# Side-chain requirements of a nanobody designed against a molybdopterin biosynthesis enzyme

The target was a molybdopterin biosynthesis enzyme, possibly represented by a single domain. Its site comprised a helical face mixing small hydrophobic and acidic residues, an adjacent strand, and flanking loops and helices.

Target sequence: MKFRIACIVLSDRAAAGEREDACLPIFRARLEPIYEIVRALVIPDEPAALQAELIDLADAERVDCILTSGGTGLAPRDRTPQATAAILDYEVPGIAEAIRAAALPRVRTAMLSRALAGVRHRTLIVNLPGSPRAVAESLDVFLPTLPHALELLSERPTDHA

Starting nanobody sequence: ELQLVESGGGLVQAGGSLTVSCAASGFDFSSSIMGWSRQAPGKERELVAAILSNGITVYADTVKGRFTISRDNAKNTLYLQMNSLKPEDTAMYYCAKREETEYISYYYWGQGTQVTVSG

Folding the sequences together gives this model.
Amino acid sequence: MKFRIACIVLSDRAAAGEREDACLPIFRARLEPIYEIVRALVIPDEPAALQAELIDLADAERVDCILTSGGTGLAPRDRTPQATAAILDYEVPGIAEAIRAAALPRVRTAMLSRALAGVRHRTLIVNLPGSPRAVAESLDVFLPTLPHALELLSERPTDHA
Amino acid sequence: ELQLVESGGGLVQAGGSLTVSCAASGFDFSSSIMGWSRQAPGKERELVAAILSNGITVYADTVKGRFTISRDNAKNTLYLQMNSLKPEDTAMYYCAKREETEYISYYYWGQGTQVTVSG
């Protein structure tokens, strides 16, 4: 069975239908060959709305991984990391560190990203940047390790007799 | 015929308390994610609280610790208990139901009930 992933794009304009979202197609193209995408949504830039979706996906739907896009900078309305952190059991700081480190040579302002990653129950949640290019580059960084991370979180035996 | 009918708004002094309620009909209330949004004049609408079908609640930072969302599934009624009210809480308060069409998630809102907090 494929691991189950959900994708959430935070964008006021896309949620209002005023702009077509370019990030969800990238998630689908990169993830669907290997994973089952069980939910792919655009929501407004609202922390409480994000938390409701994250908790529903982790607790009720019990997805293996949630990827978010948007809301990770320094603006007052950029609240995705705080909203995410508040519902995590623990953080996995190396994922966001690797994403920032890979971006830094080309995009110095990557150091201003407050994106994080962590675990709620058995669900890995990873914050990604909001632009389509940044999403694709971030996926290049951590997707090679994602199958192993999800295996560890599944509590399924990896040692077969 | 989805309907969300808010009531209980009014004028209250700063530091006071108020409960607003929402009568819901036309959908399976107990299985729905419900919430409260507010909008002050000249401000953007803000989802301040949500309650999931399993009873888990989330709050905006601006109201956390002061507001409590709850639901009564037997009466199809949603509540918002607002304590330690501040003038900044003055807004129209809307009962909200989480909706999903295609790949967009949003909240459908009622007509609202006015809450005014005087200093």

All structures and binding outcomes described here were computed, not measured. Residues are numbered sequentially along each chain rather than by an antibody scheme, and belong to the binder unless assigned to the target.

In the starting model, the first two complementarity-determining regions (CDR1 and CDR2) and the framework covered the target helix containing Ala48 to Asp56, while CDR3 ran alongside the target strand from Arg39 to Ile43. Each mutant was built from, and compared with, the current lead, meaning the best design to that point.

## 1. Proline in place of Val58

Evaluation of proline in place of Val58 suggested far poorer predicted binding. This CDR2 valine had rested against target Ala48 and Gln51, whereas the mutant could not be placed reliably. Proline lacks an amide hydrogen and restricts the backbone, so it may have distorted this segment.

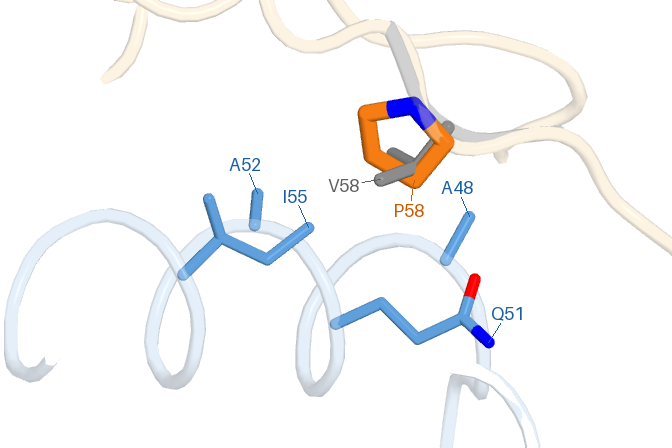
Proline (orange) in place of Val58 (gray), overlaid on the earlier pose beside target Ala48, Gln51, Ala52 and Ile55 (blue). Throughout, dashed lines are the polar contacts of just the one model drawn; the discussion ignores those that don't recur across predictions.

## 2. Mutations at Ala50, Asn54 and Ile56

For phenylalanine in place of Ala50, with valines in place of Asn54 and Ile56, the prediction was greatly weakened binding. Within CDR2, Ile56 had leaned on target Ile55, while Ala50 and Asn54 had grazed target Ala52 and Asp59, respectively. No dependable complex emerged. Crowding by phenylalanine was plausible, but the mutations were not tested separately.

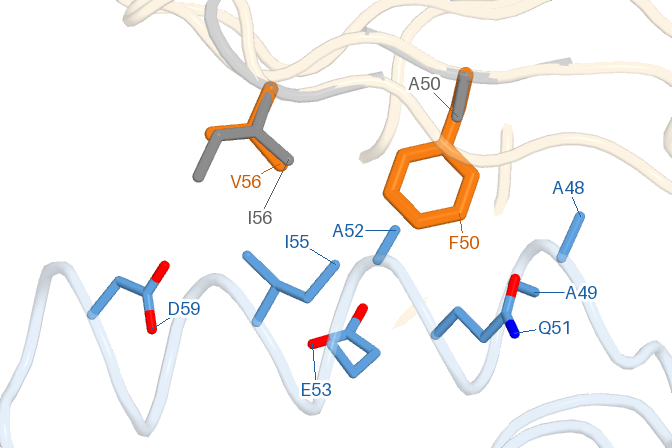
Valine in place of Ile56 and phenylalanine in place of Ala50, overlaid on the earlier pose near target Ala52 and Ile55.

## 3. Mutations at Ile33 and Ile104

Carrying tyrosine in place of Ile33 and threonine in place of Ile104, the binder was expected to bind far worse than the current lead. Ile33 in CDR1 had lain against target Asp56, and Ile104 in CDR3 had brushed target Ala14, Ala15 and Val42. The mutant's orientation was uncertain, and neither mutation could be blamed alone.

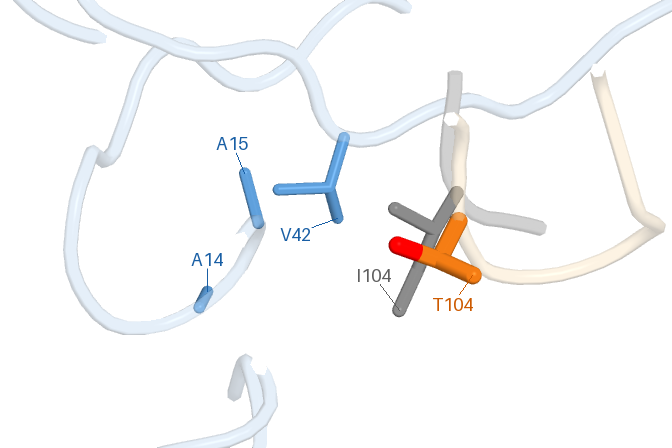
Threonine in place of Ile104, overlaid on the earlier pose near target Ala14, Ala15 and Val42.

## 4. Proline in place of Ile33

According to the model, proline in place of Ile33 likely diminished binding severely. Without the isoleucine that had met target Asp56, no credible binding arrangement was found. Either lost side-chain contact or an altered CDR1 backbone could have been responsible.

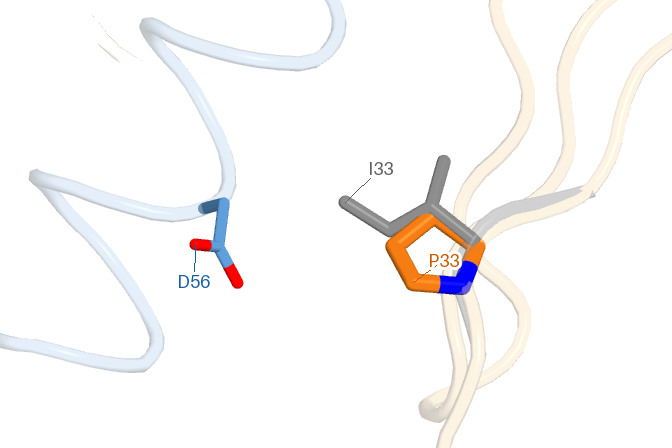
Proline in place of Ile33, overlaid on the earlier pose beside target Asp56.

## 5. Leucine in place of Ile33

Following the introduction of leucine in place of Ile33, predicted binding was sharply reduced. The complex again could not be modelled with confidence. Because leucine matches isoleucine in size and hydrophobicity, the fit beside target Asp56 probably depended on side-chain shape.

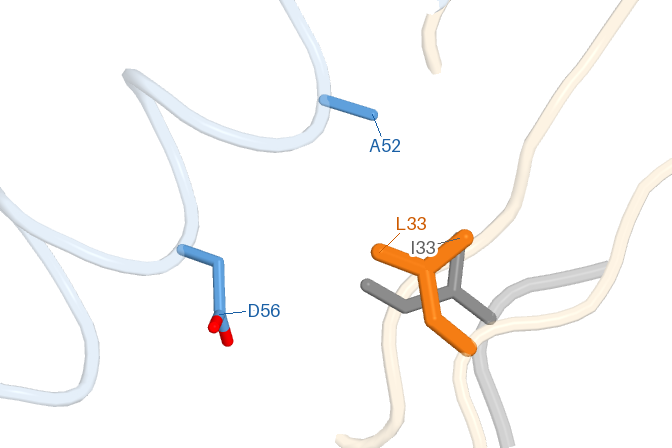
Leucine in place of Ile33, with target Ala52 and Asp56.

## 6. Mutations at Glu100 and Ile104

With glutamine in place of Glu100 and phenylalanine in place of Ile104, predicted binding rose greatly. Gln100 in CDR3 kept the contact with target Leu41 and added a hydrogen bond to target Arg39. Phe104 settled against target Ala15 and Val42, which isoleucine had only skimmed. Nearby, Arg98 gained a salt bridge to target Asp56 and lost its close approach to the positive target Arg39.

Removing a negative charge near an acidic helix and filling space at position 104 may both have helped. This mutant became the current lead.

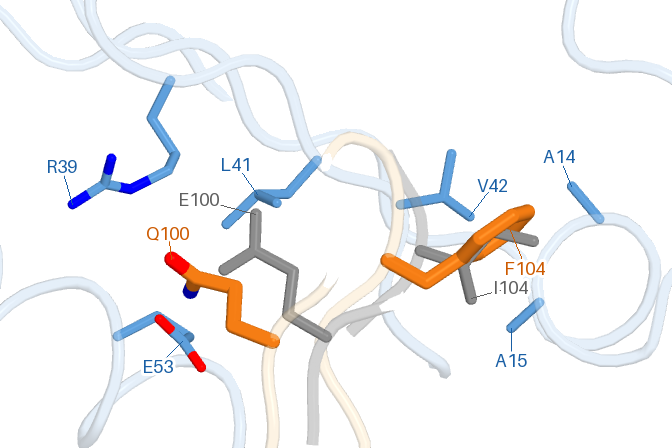
Phenylalanine in place of Ile104 and glutamine in place of Glu100, with target Ala15, Arg39, Leu41 and Val42.

## 7. Phenylalanine in place of Tyr59

Assessment of phenylalanine in place of Tyr59 suggested essentially unchanged predicted binding. Both rings made only marginal contact from CDR2 with target Ala48 and Gln51, so the hydroxyl appeared dispensable. The current lead kept its tyrosine.

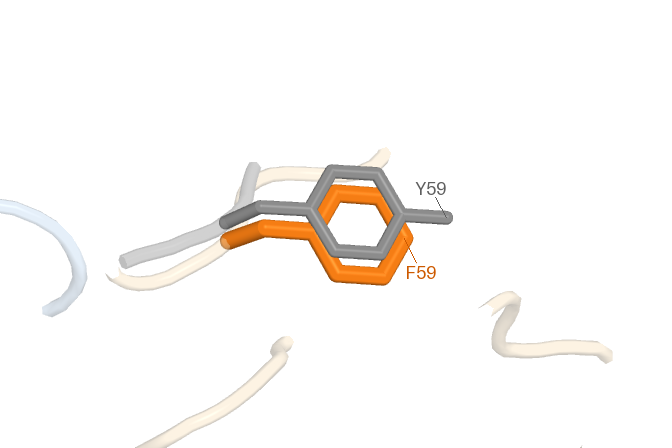
Phenylalanine in place of Tyr59, with no target residue near enough to draw.

## 8. Mutations at Tyr59, Ser105 and Tyr107

For serine in place of Tyr59, lysine in place of Ser105 and phenylalanine in place of Tyr107, the computed verdict was much weaker binding. Ser105 had hydrogen-bonded to target Glu53 and, backbone to backbone, to target Val42. Neither Lys105 nor Phe107 held a persistent contact, and Ser59 only grazed target Ala48.

Tyr103 also lost its backbone bond to target Val42, while Gln100 and Phe104 no longer rested on target Leu41 and Ala15, respectively. The long lysine may have dislodged CDR3 from the strand, although its effect was not isolated.

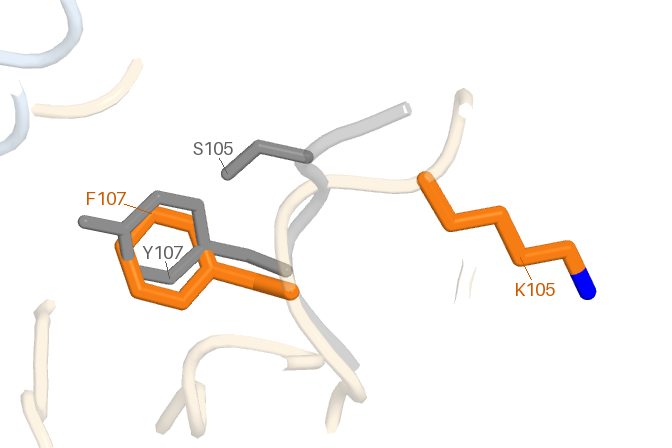
Lysine in place of Ser105 and phenylalanine in place of Tyr107, with the old binder overlaid on the new pose and no target residue within drawing range.

## 9. Lysine in place of Arg98

Carrying lysine in place of Arg98, the binder was predicted to bind far worse than the current lead. The CDR3 arginine had formed salt bridges with target Glu53 and Asp56. Lysine retained only the former and lay near the like charge of target Arg39. Positive charge alone thus seemed insufficient without arginine's reach and broad guanidinium group.

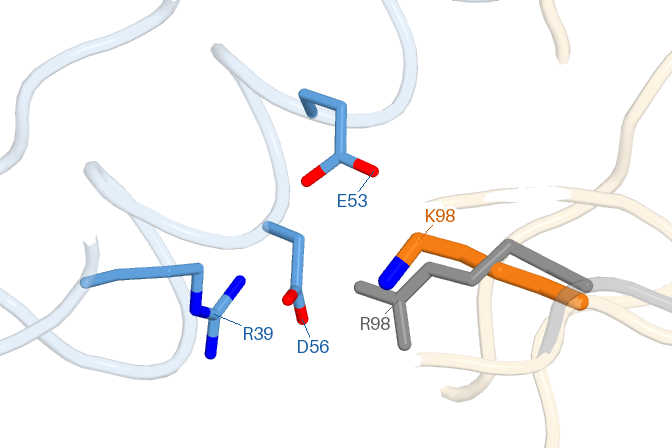
Lysine in place of Arg98, with target Arg39, Glu53 and Asp56.

## 10. Mutations at Leu52 and Ser105

Modelling indicated that tyrosine in place of Leu52, with asparagine in place of Ser105, likely diminished binding greatly. Leu52 in CDR2 had nestled among target Ala52, Ile55 and Asp56, and Ser105 had bonded to target Val42 and Glu53. Either larger replacement might have caused crowding, but there was no trustworthy structure to confirm this.

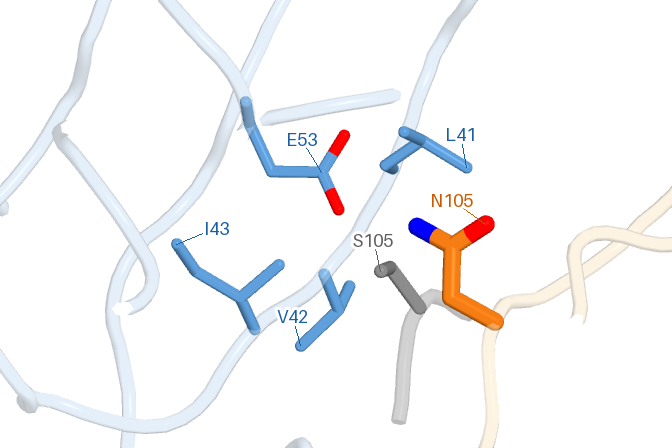
Asparagine in place of Ser105, overlaid on the earlier pose near target Leu41, Val42, Ile43 and Glu53.

## 11. Asparagine in place of Gln100

After asparagine was put in place of Gln100, computed binding was reduced. The hydrogen bond to target Arg39 disappeared, leaving faint contacts with target Leu41 and Glu53, and Arg98 again lay near target Arg39. Shorter by one methylene, the side chain apparently could not reach far enough.

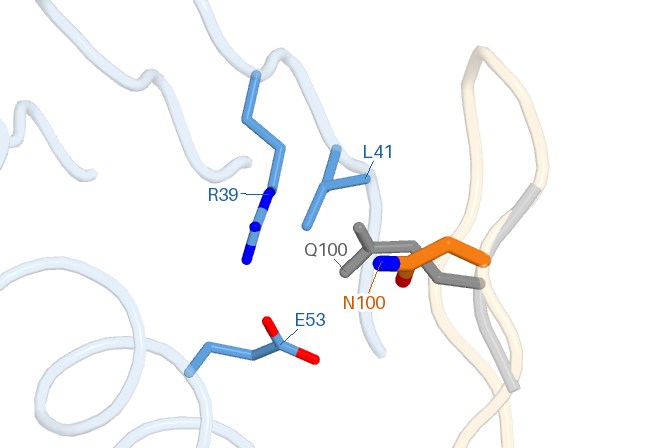
Asparagine in place of Gln100, with target Arg39, Leu41 and Glu53.

## 12. Arginine in place of Phe104

With arginine in place of Phe104, modelled binding rose. The ring's contacts with target Ala15 and Val42 gave way to a hydrogen bond with the backbone of target Ala15. Carbonyls at the end of a helix often lack partners, which may explain why a long, positive donor suited this spot. This mutant became the current lead.

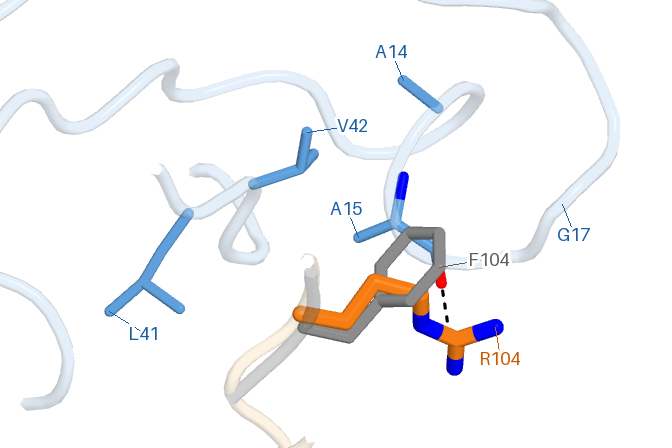
Arginine in place of Phe104, with target Ala14, Ala15, Gly17 and Val42.

## 13. Mutations at Ile33 and Tyr107

Evaluating asparagine in place of Ile33 with phenylalanine in place of Tyr107 pointed to far poorer predicted binding. Asn33 scarcely reached target Asp56, and position 107 lost its light contact with target Ala49 and Ala52. The bond from Arg104 to target Ala15 also vanished. Earlier mutants made position 33 a suspect, without excluding position 107.

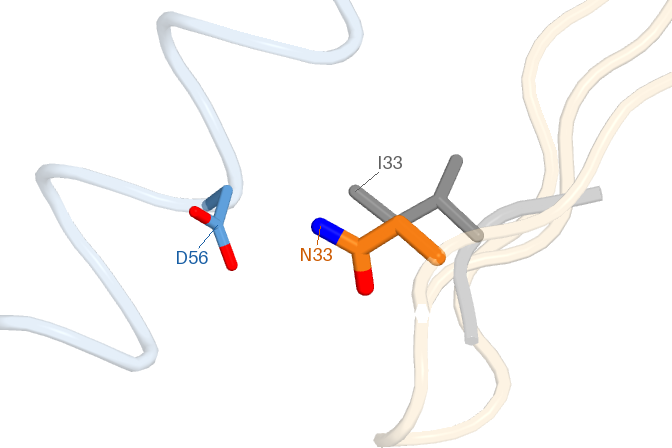
Asparagine in place of Ile33, beside target Asp56.

## 14. Mutations at Leu52 and Gln100

For methionine in place of Leu52 and tyrosine in place of Gln100, the prediction was weakened binding. Met52 still met target Ala52 and Ile55, but not target Asp56. In the current lead, Gln100 had hydrogen-bonded to target Arg39 and Glu53, whereas tyrosine merely lay against target Leu41. Arg104 also lost its bond to target Ala15. Any of these losses could have contributed.

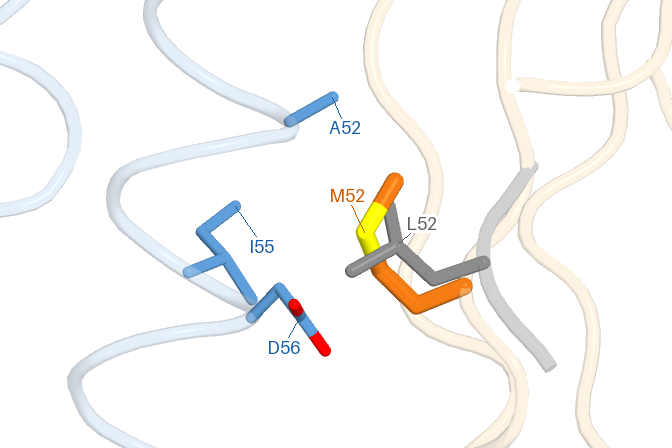
Methionine in place of Leu52, with target Ala52, Ile55 and Asp56.

## 15. Phenylalanine in place of Ile33

Carrying phenylalanine in place of Ile33, the binder was expected to bind worse than the current lead. The ring reached target Ala52 as well as target Asp56, but CDR3 rearranged. Tyr103 and Ser105 lost their backbone bonds to target Val42 and came against target Arg28 and Leu41, respectively, while Glu102 formed a backbone bond with target Ala40. The added contacts apparently did not repay the altered strand pairing.

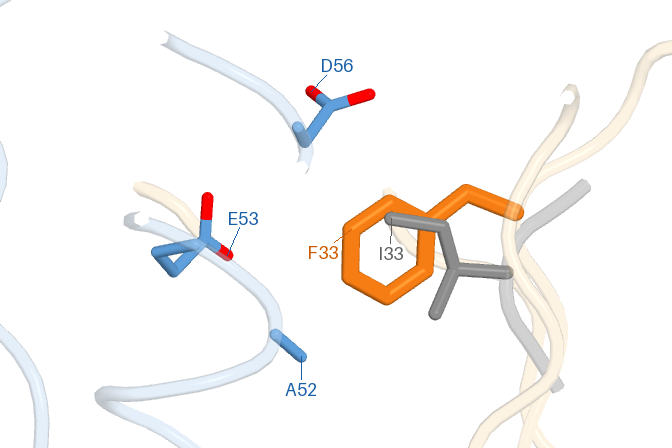
Phenylalanine in place of Ile33, with target Ala52, Glu53 and Asp56.

## 16. Mutations at Arg98, Gln100 and Tyr103

By the model's account, tyrosine in place of Arg98, tryptophan in place of Gln100 and isoleucine in place of Tyr103 likely diminished binding severely. The salt bridges at position 98 disappeared, as did the backbone bond from position 103 to target Val42. Trp100 exchanged glutamine's hydrogen bonds for contact with target Ile43, Ala49 and Glu53.

Bonds from Arg104 to target Ala15 and from Ser105 to target Glu53 were also lost. New interactions, including a salt bridge from Glu102 to target Arg28, seemingly could not replace this polar network.

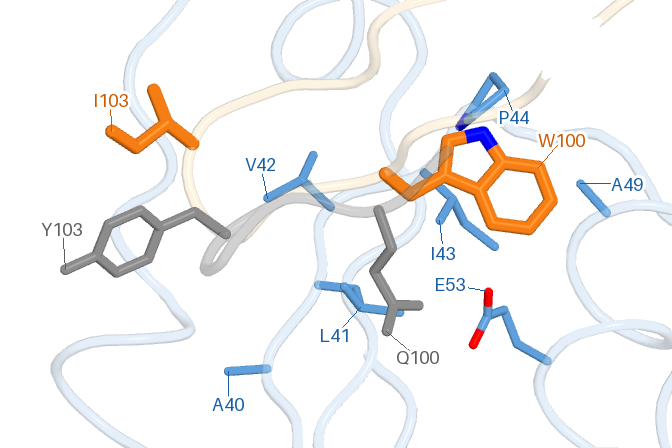
Tryptophan in place of Gln100 and isoleucine in place of Tyr103, with target Val42, Ile43, Ala49 and Glu53.

## 17. Mutations at Thr57, Glu99 and Ser105

Following the introduction of alanine in place of Thr57, isoleucine in place of Glu99 and alanine in place of Ser105, predicted binding was enhanced. Positions 57 and 99 had no lasting target contact before or after. Ala105 preserved the backbone bond to target Val42 but lacked serine's bond to target Glu53.

Arg98 settled against target Glu53 while losing its bridge to target Asp56, and Gln100 lost its bond to target Arg39. The contacts did not readily explain the gain. All three mutations passed into the current lead.

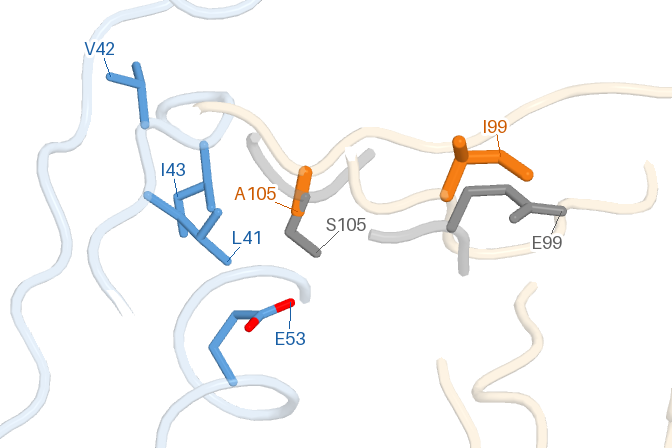
Alanine in place of Ser105 and isoleucine in place of Glu99, with target Leu41, Val42, Ile43 and Glu53.

## 18. Arginine in place of Tyr107

With arginine in place of Tyr107, predicted binding fell steeply. Light contact with target Ala49 and Ala52 was replaced by a salt bridge to target Glu46, and Arg104 ceased to lie snugly against target Ala15. Tyrosine may have supported the CDR3 conformation, since these changes alone hardly accounted for so large a fall.

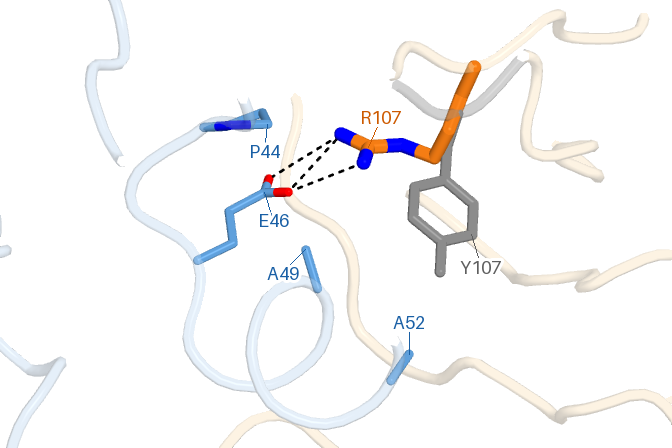
Arginine in place of Tyr107, with target Pro44, Glu46, Ala49 and Ala52.

## The resulting design and the target's preferences

Mutant 17 was the best design overall, with a confidently modelled interface and far better predicted binding than the starting nanobody. It carried Ala57, Ile99, Gln100, Arg104 and Ala105.

Final sequence: ELQLVESGGGLVQAGGSLTVSCAASGFDFSSSIMGWSRQAPGKERELVAAILSNGIAVYADTVKGRFTISRDNAKNTLYLQMNSLKPEDTAMYYCAKRIQTEYRAYYYWGQGTQVTVSG

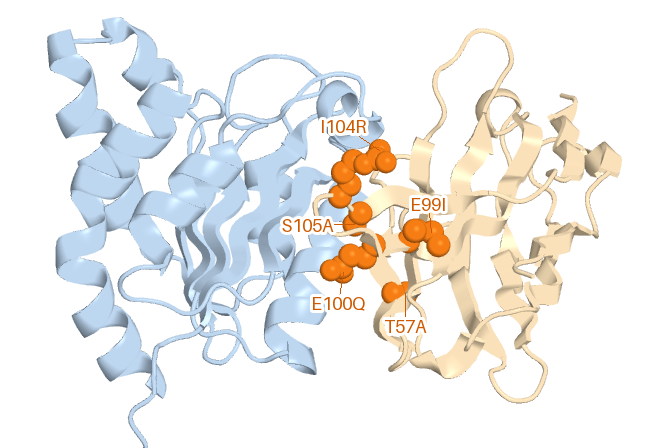
The final complex, with the target pale blue, the binder pale orange and side chains differing from the start as orange spheres.

On the target helix, the predictions favored retaining the aliphatic side chains of Ile33, Leu52, Ile56 and Val58. The evidence was clearest at position 33, where even leucine fared badly. Framework contacts from Leu47 to target Glu46, Ala48 and Ala49, and from Asp61 to target Arg79, persisted but were not probed.

In CDR3, the predictions favored backbone pairing of positions 103 and 105 with target Val42, with a small residue at 105. They also favored arginine at 98 against target Glu53, glutamine at 100 over target Leu41, and arginine at 104 bonding to the backbone of target Ala15. They argued against proline at 33 or 58, shorter analogues at 98 or 100, arginine at 107, and new contacts gained at the expense of the strand pairing.